Target, an HTH hxlR-type domain-containing protein from bacteria: MGKNLPACPVETTLMLISDRWKVLIIRDLLDGTKRFGELKKSVGDISQKVLTANLRSMEECGLLTRKVFPEVPPRVEYTLTETGYSLKPVLDAMMEWGTAYKQKSSN

Starting minibinder: MSEKEREVSDVREAIYNAKALIALLLSGKYEKAKAIQRFNNLMEDVVILQEDYDEFKSKLAKRLFKELMGLVEELYELYHKYLAQ

All structures and outcomes here are computational predictions, assessed at the binding interface, and none has been measured.

## Variant 1: E73D

Introduced into the starting binder, which serves as the reference until a variant beats it, E73D is predicted to be neutral for binding. Binder E73, in helix 3, only grazes target V72, and the shorter aspartate does the same. The mutation is not kept.

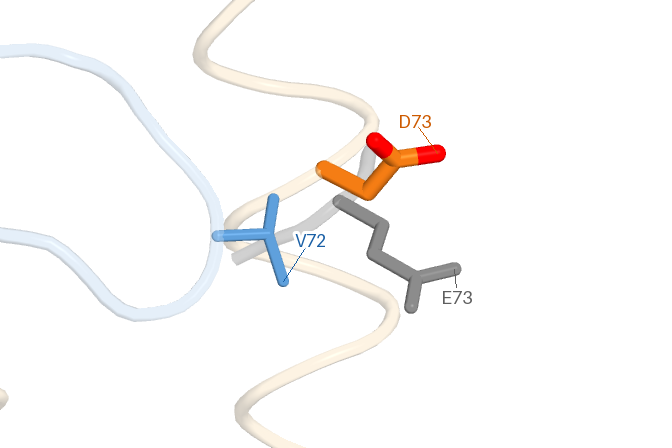
E73D beside target V72, with the old side chain in gray, the new one in orange and the target in blue. Each close-up shows one of several predicted models, with close polar atoms joined by dashes; the description keeps to bonds found in a majority of the models.

## Variant 2: E44A

For E44A, predicted binding shows a large loss relative to the reference. Binder E44, in helix 2, forms salt bridges with target R56 and R66, rests against R66 and hydrogen-bonds to target Y78. Alanine has neither the charge nor the reach for this, which probably explains why the variant cannot be placed reliably on the target.

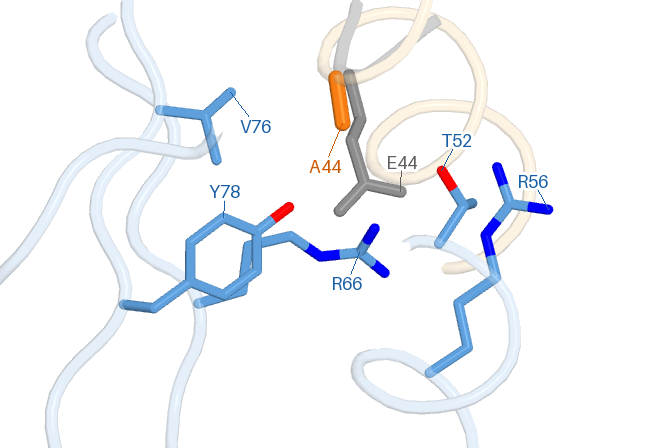
E44A with target T52, R56, R66, V76 and Y78.

## Variant 3: E44Q

E44Q seems to hurt predicted binding badly. Glutamine is about the size of glutamate and can hydrogen-bond, but it cannot form salt bridges with target R56 and R66. No dependable binding mode emerges, suggesting that the negative charge matters as well as the shape.

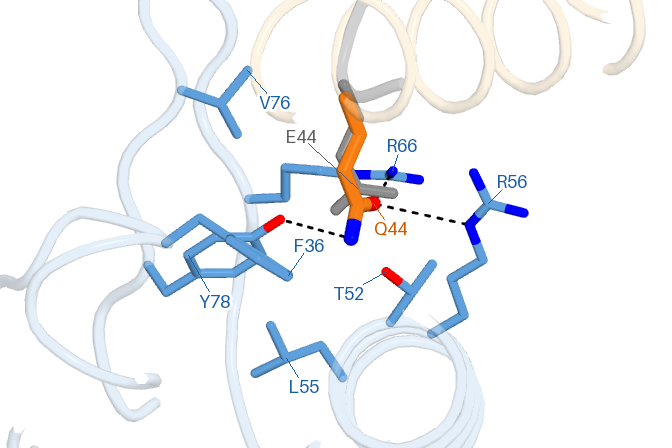
E44Q among target residues including R56, R66 and Y78.

## Variant 4: E44G

With E44G, the binder is expected to hold the target far less firmly than the reference does. Glycine removes the side chain that links target R56, R66 and Y78, and it may also loosen helix 2. The modelled complex is too uncertain for any new contacts to be read.

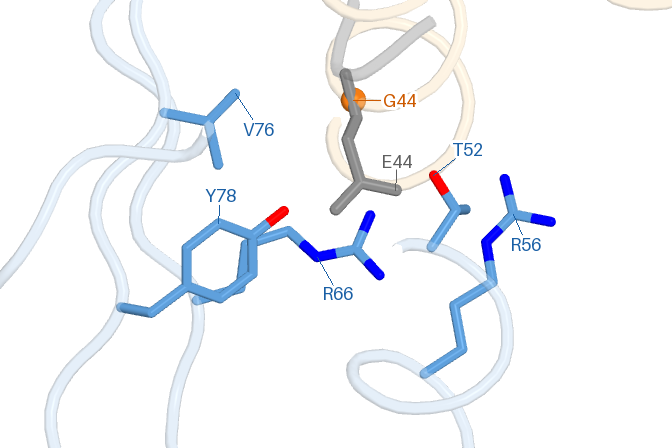
E44G facing target T52, R56, R66, V76 and Y78.

## Variant 5: E44L+M69V

Introduced together, E44L+M69V are a major setback for predicted binding. Leucine offers only hydrocarbon to the two target arginines, while valine shortens the helix 3 side chain that lay against target P73. The binder has no trustworthy placement. Losing E44 could be enough to explain this, and the effect of M69V cannot be separated out.

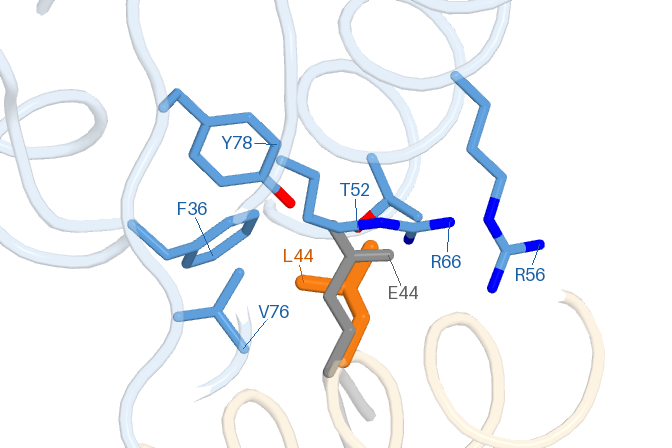
E44L with nearby target residues, including F36, R56, R66 and Y78.

## Variant 6: N41D+V72W

For N41D+V72W, computed binding falls far below the reference. Binder N41, in helix 2, lies against target R56, shares a backbone hydrogen bond with it and also hydrogen-bonds to target R66. Binder V72, in helix 3, has no steady partner on the target.

An aspartate near two arginines might look attractive, yet the variant yields no reliable complex. The altered hydrogen bonding at position 41, the bulk of tryptophan or both could be responsible.

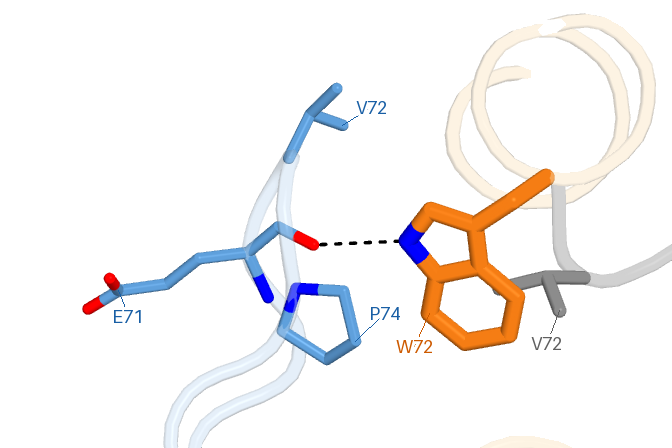
Binder mutation V72W near target E71, V72 and P74.

## Variant 7: E44M

E44M appears very harmful to predicted binding. Methionine is long and flexible, but it cannot replace a carboxylate's bonds to target R56, R66 and Y78, and the binder's position becomes uncertain. Filling the space does not seem to be enough at this polar site.

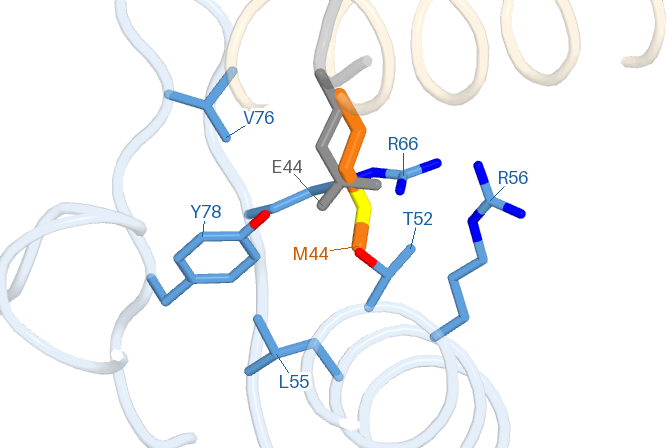
E44M alongside target residues including L55, R56, R66 and Y78.

## Variant 8: D54E

With D54E, the binder is predicted to hold the target about as firmly as before. Neither acid at this helix 2 position makes a lasting contact with the target. Elsewhere, binder E73 settles against target V72 without a clear benefit, so the reference stays the same.

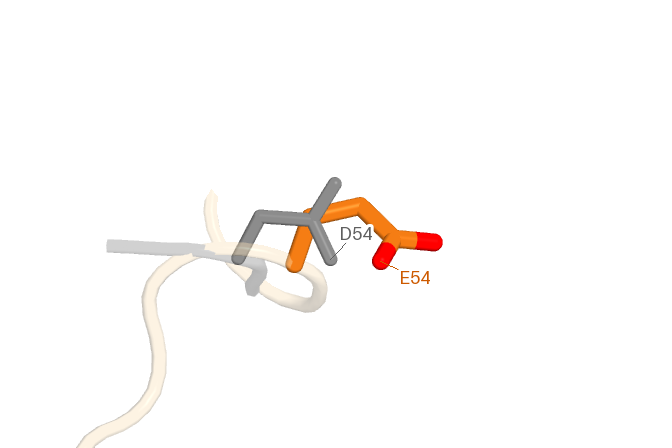
D54E, with no target residue close enough to be drawn.

## Variant 9: D10N+M69A

In this binder, D10N+M69A is a neutral change for modelled binding. Binder D10, in helix 1, brushes target K49, and binder M69 leans on target P73. Neither replacement keeps a steady contact, so both interactions appear dispensable in this setting. The pair is not carried forward.

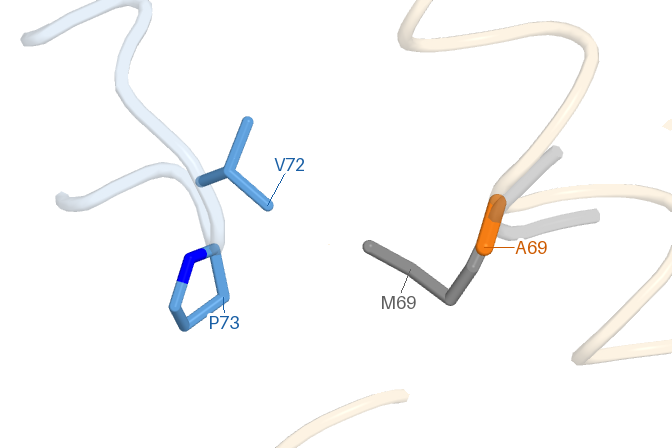
M69A opposite target V72 and P73.

## Variant 10: N41Q+D45E

The predicted result for N41Q+D45E is a large loss of binding against the reference. Each mutation keeps its functional group and adds one methylene in helix 2, where N41 engages target R56 and R66 and D45 forms a salt bridge with R56. No convincing bound arrangement remains. Side-chain length may be tightly constrained here, though this pair alone cannot show at which position.

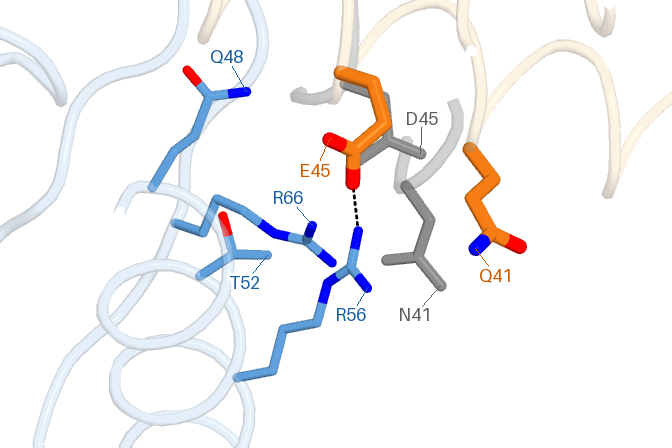
N41Q+D45E with target Q48, T52, R56 and R66.

## Variant 11: E44D+D52N

E44D+D52N seems to hurt predicted binding. Aspartate keeps the charge at position 44 but has less reach toward target R56, R66 and Y78. D52N neutralizes a helix 2 residue that hydrogen-bonded to target Q48.

The new contacts cannot be assigned with confidence. The loss is smaller than for the earlier E44 variants, perhaps because the charge survives, but the second mutation clouds that comparison.

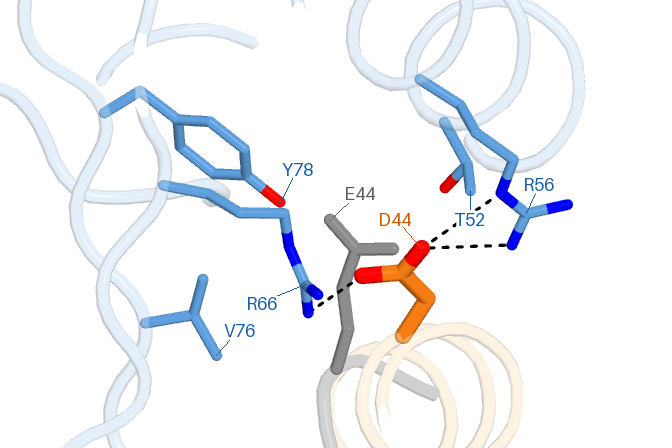
E44D near target T52, R56, R66, V76 and Y78.

## Variant 12: E44K

With E44K, the modelled binder holds the target much less firmly. Lysine puts a positive charge where glutamate paired with target R56 and R66. Lost salt bridges and added repulsion are likely reasons why no well-defined complex is predicted.

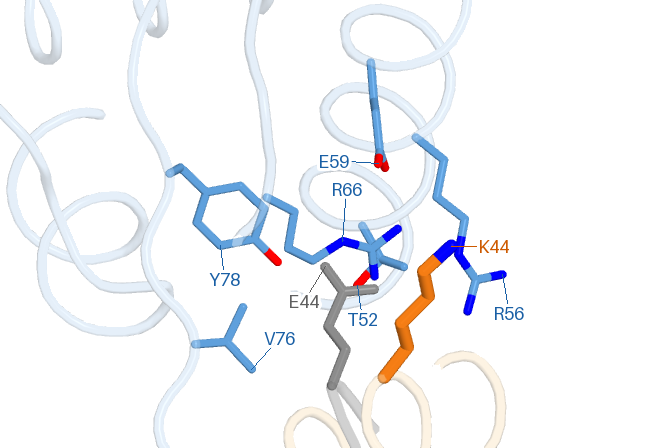
E44K among target residues including R56, E59, R66 and Y78.

## Variant 13: N41Q

Introduced alone, N41Q is a severe setback for predicted binding. The contacts of N41 with target R56 and R66 give way to an uncertain placement, possibly because the longer side chain puts its amide out of position. N41Q is therefore sufficient for a loss like that of variant 10, without D45E.

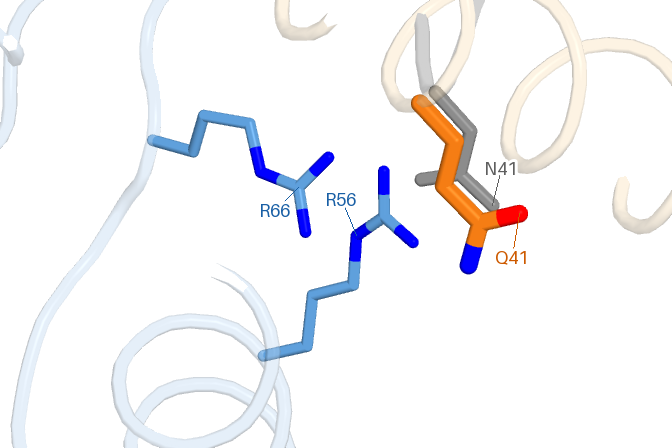
N41Q beside target R56 and R66.

## Variant 14: N41Q+V47R

For N41Q+V47R, expected binding is far weaker than that of the reference. Besides disturbing N41, this variant puts a long, charged side chain in place of binder V47, which nestles against target P74, R75 and V76 from helix 2. No credible binding mode results. Because N41Q is already so damaging, little can be concluded about V47R itself.

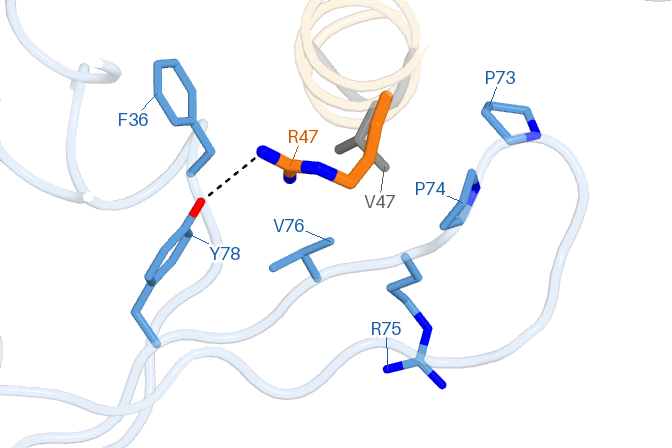
V47R with target residues including F36, P74, R75 and V76.

## Variant 15: D45E+Y76W

D45E+Y76W seems not to matter for predicted binding. The salt bridge from binder position 45 to target R56 dwindles to a glancing contact. In helix 3, Y76 lay against target P70, E71 and V72, whereas tryptophan covers target V68, F69 and P70 and hydrogen-bonds to the backbone of E71. The two mutations may each be harmless or may cancel out, and neither is kept.

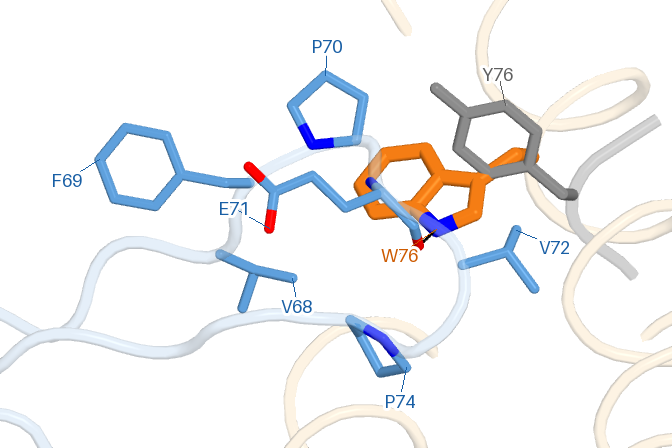
Y76W along target V68, F69, P70, E71, V72 and P74.

## Variant 16: I48G

With I48G, the binder is predicted to hold the target far more firmly. Binder I48, in helix 2, pressed against target F36, Q48 and T52, while glycine only skims F36 and Q48. Its neighbors gain contacts: binder E44 now meets target T52, binder V47 meets target F36, and binder E51 meets target G37.

The isoleucine plausibly acted as a spacer, and removing it lets the helix sit closer, outweighing glycine's usual cost to helix stability. This variant becomes the reference.

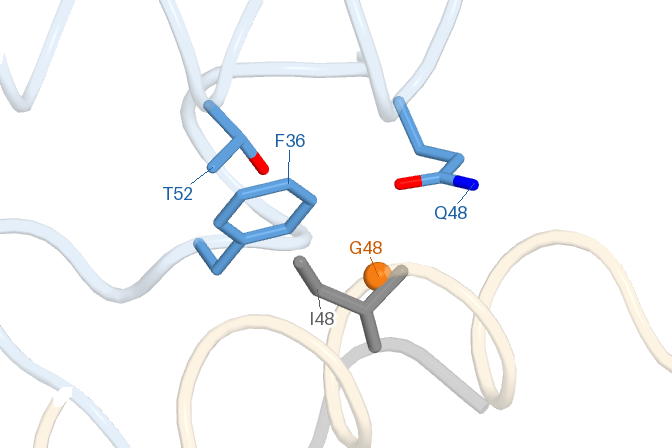
I48G facing target F36, Q48 and T52.

## Variant 17: E44Q

Introduced into the I48G reference, E44Q is a setback for predicted binding. This time the contacts can be read. Binder Q44 still lies against target T52, R56 and R66 and hydrogen-bonds to Y78, but it loses contact with target F36, and the salt bridges to both arginines become ordinary hydrogen bonds.

A new backbone hydrogen bond between binder N40 and target R66 does not make up the difference. Charge again appears to matter, and E44 is retained.

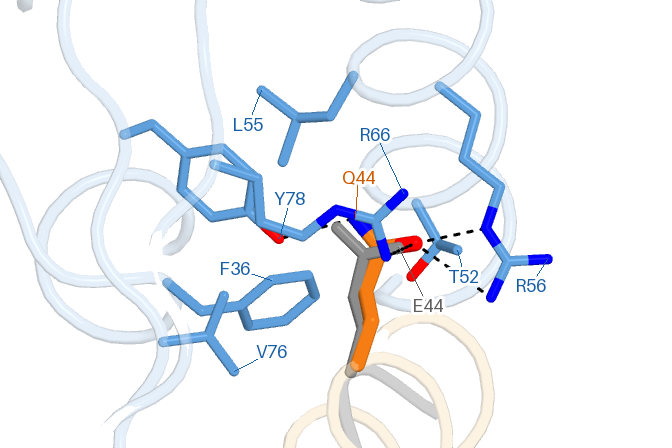
E44Q surrounded by target residues including F36, T52, R56, R66 and Y78.

## Variant 18: E55D+Y76V

For E55D+Y76V, computed binding shows a gain over the I48G reference. Binder position 55, in helix 2, has no consistent target contact before or after. At binder position 76, valine keeps tyrosine's packing against target P70, E71 and V72 but gives up the hydrogen bond to the E71 backbone that tyrosine makes in this reference. Binder H80 gains a hydrogen bond to the backbone of target P70.

The smaller side chain may let helix 3 approach the target loop more closely, although neither mutation is tested alone. Both are carried forward.

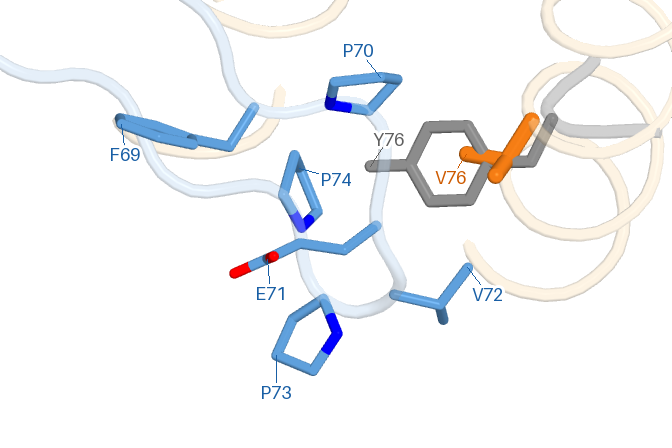
Y76V against target residues F69 through P74.

## The final design

The best design overall is I48G+E55D+Y76V, which is predicted to bind far better than the starting binder.

Final sequence: MSEKEREVSDVREAIYNAKALIALLLSGKYEKAKAIQRFNNLMEDVVGLQEDYDDFKSKLAKRLFKELMGLVEELVELYHKYLAQ

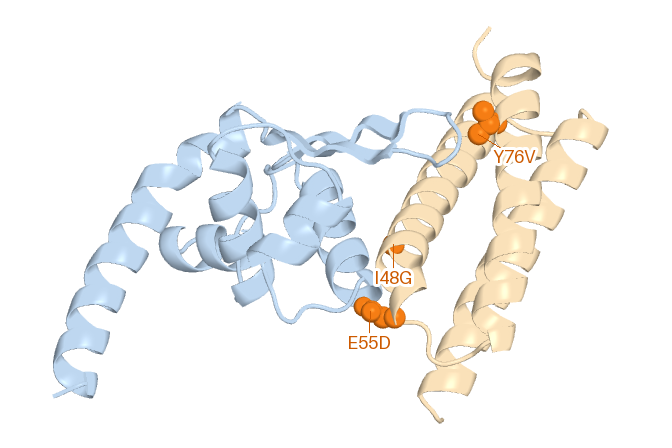
The whole final complex, with the target in pale blue, the binder in pale orange and the side chains that differ from the start as orange spheres.

## What the target wants from a binder

The predictions favor a precise polar match between binder helix 2 and target R56, R66 and Y78. Glutamate at binder position 44 seems to supply both the charge and the reach, and every variant that replaces it fares worse. Asparagine is preferred at position 41, where even glutamine is costly. Binder D45 adds a salt bridge to target R56, though one variant loses it with no net penalty.

Next to this polar cluster, the predictions favor a close fit, with glycine at binder position 48, V47 against target F36 and P74, and E51 against target F36 and G37. The target stretch from V68 to P74 is met largely by nonpolar packing, including binder M43, V46 and V76, while binder H80 hydrogen-bonds to the P70 backbone. A compact valine suffices at binder position 76, at least alongside E55D. Binder positions 10, 54, 69 and 73 tolerate the mutations tried.

The predictions argue against neutral or positive residues at position 44, a longer amide at position 41 and the bulk of isoleucine at position 48.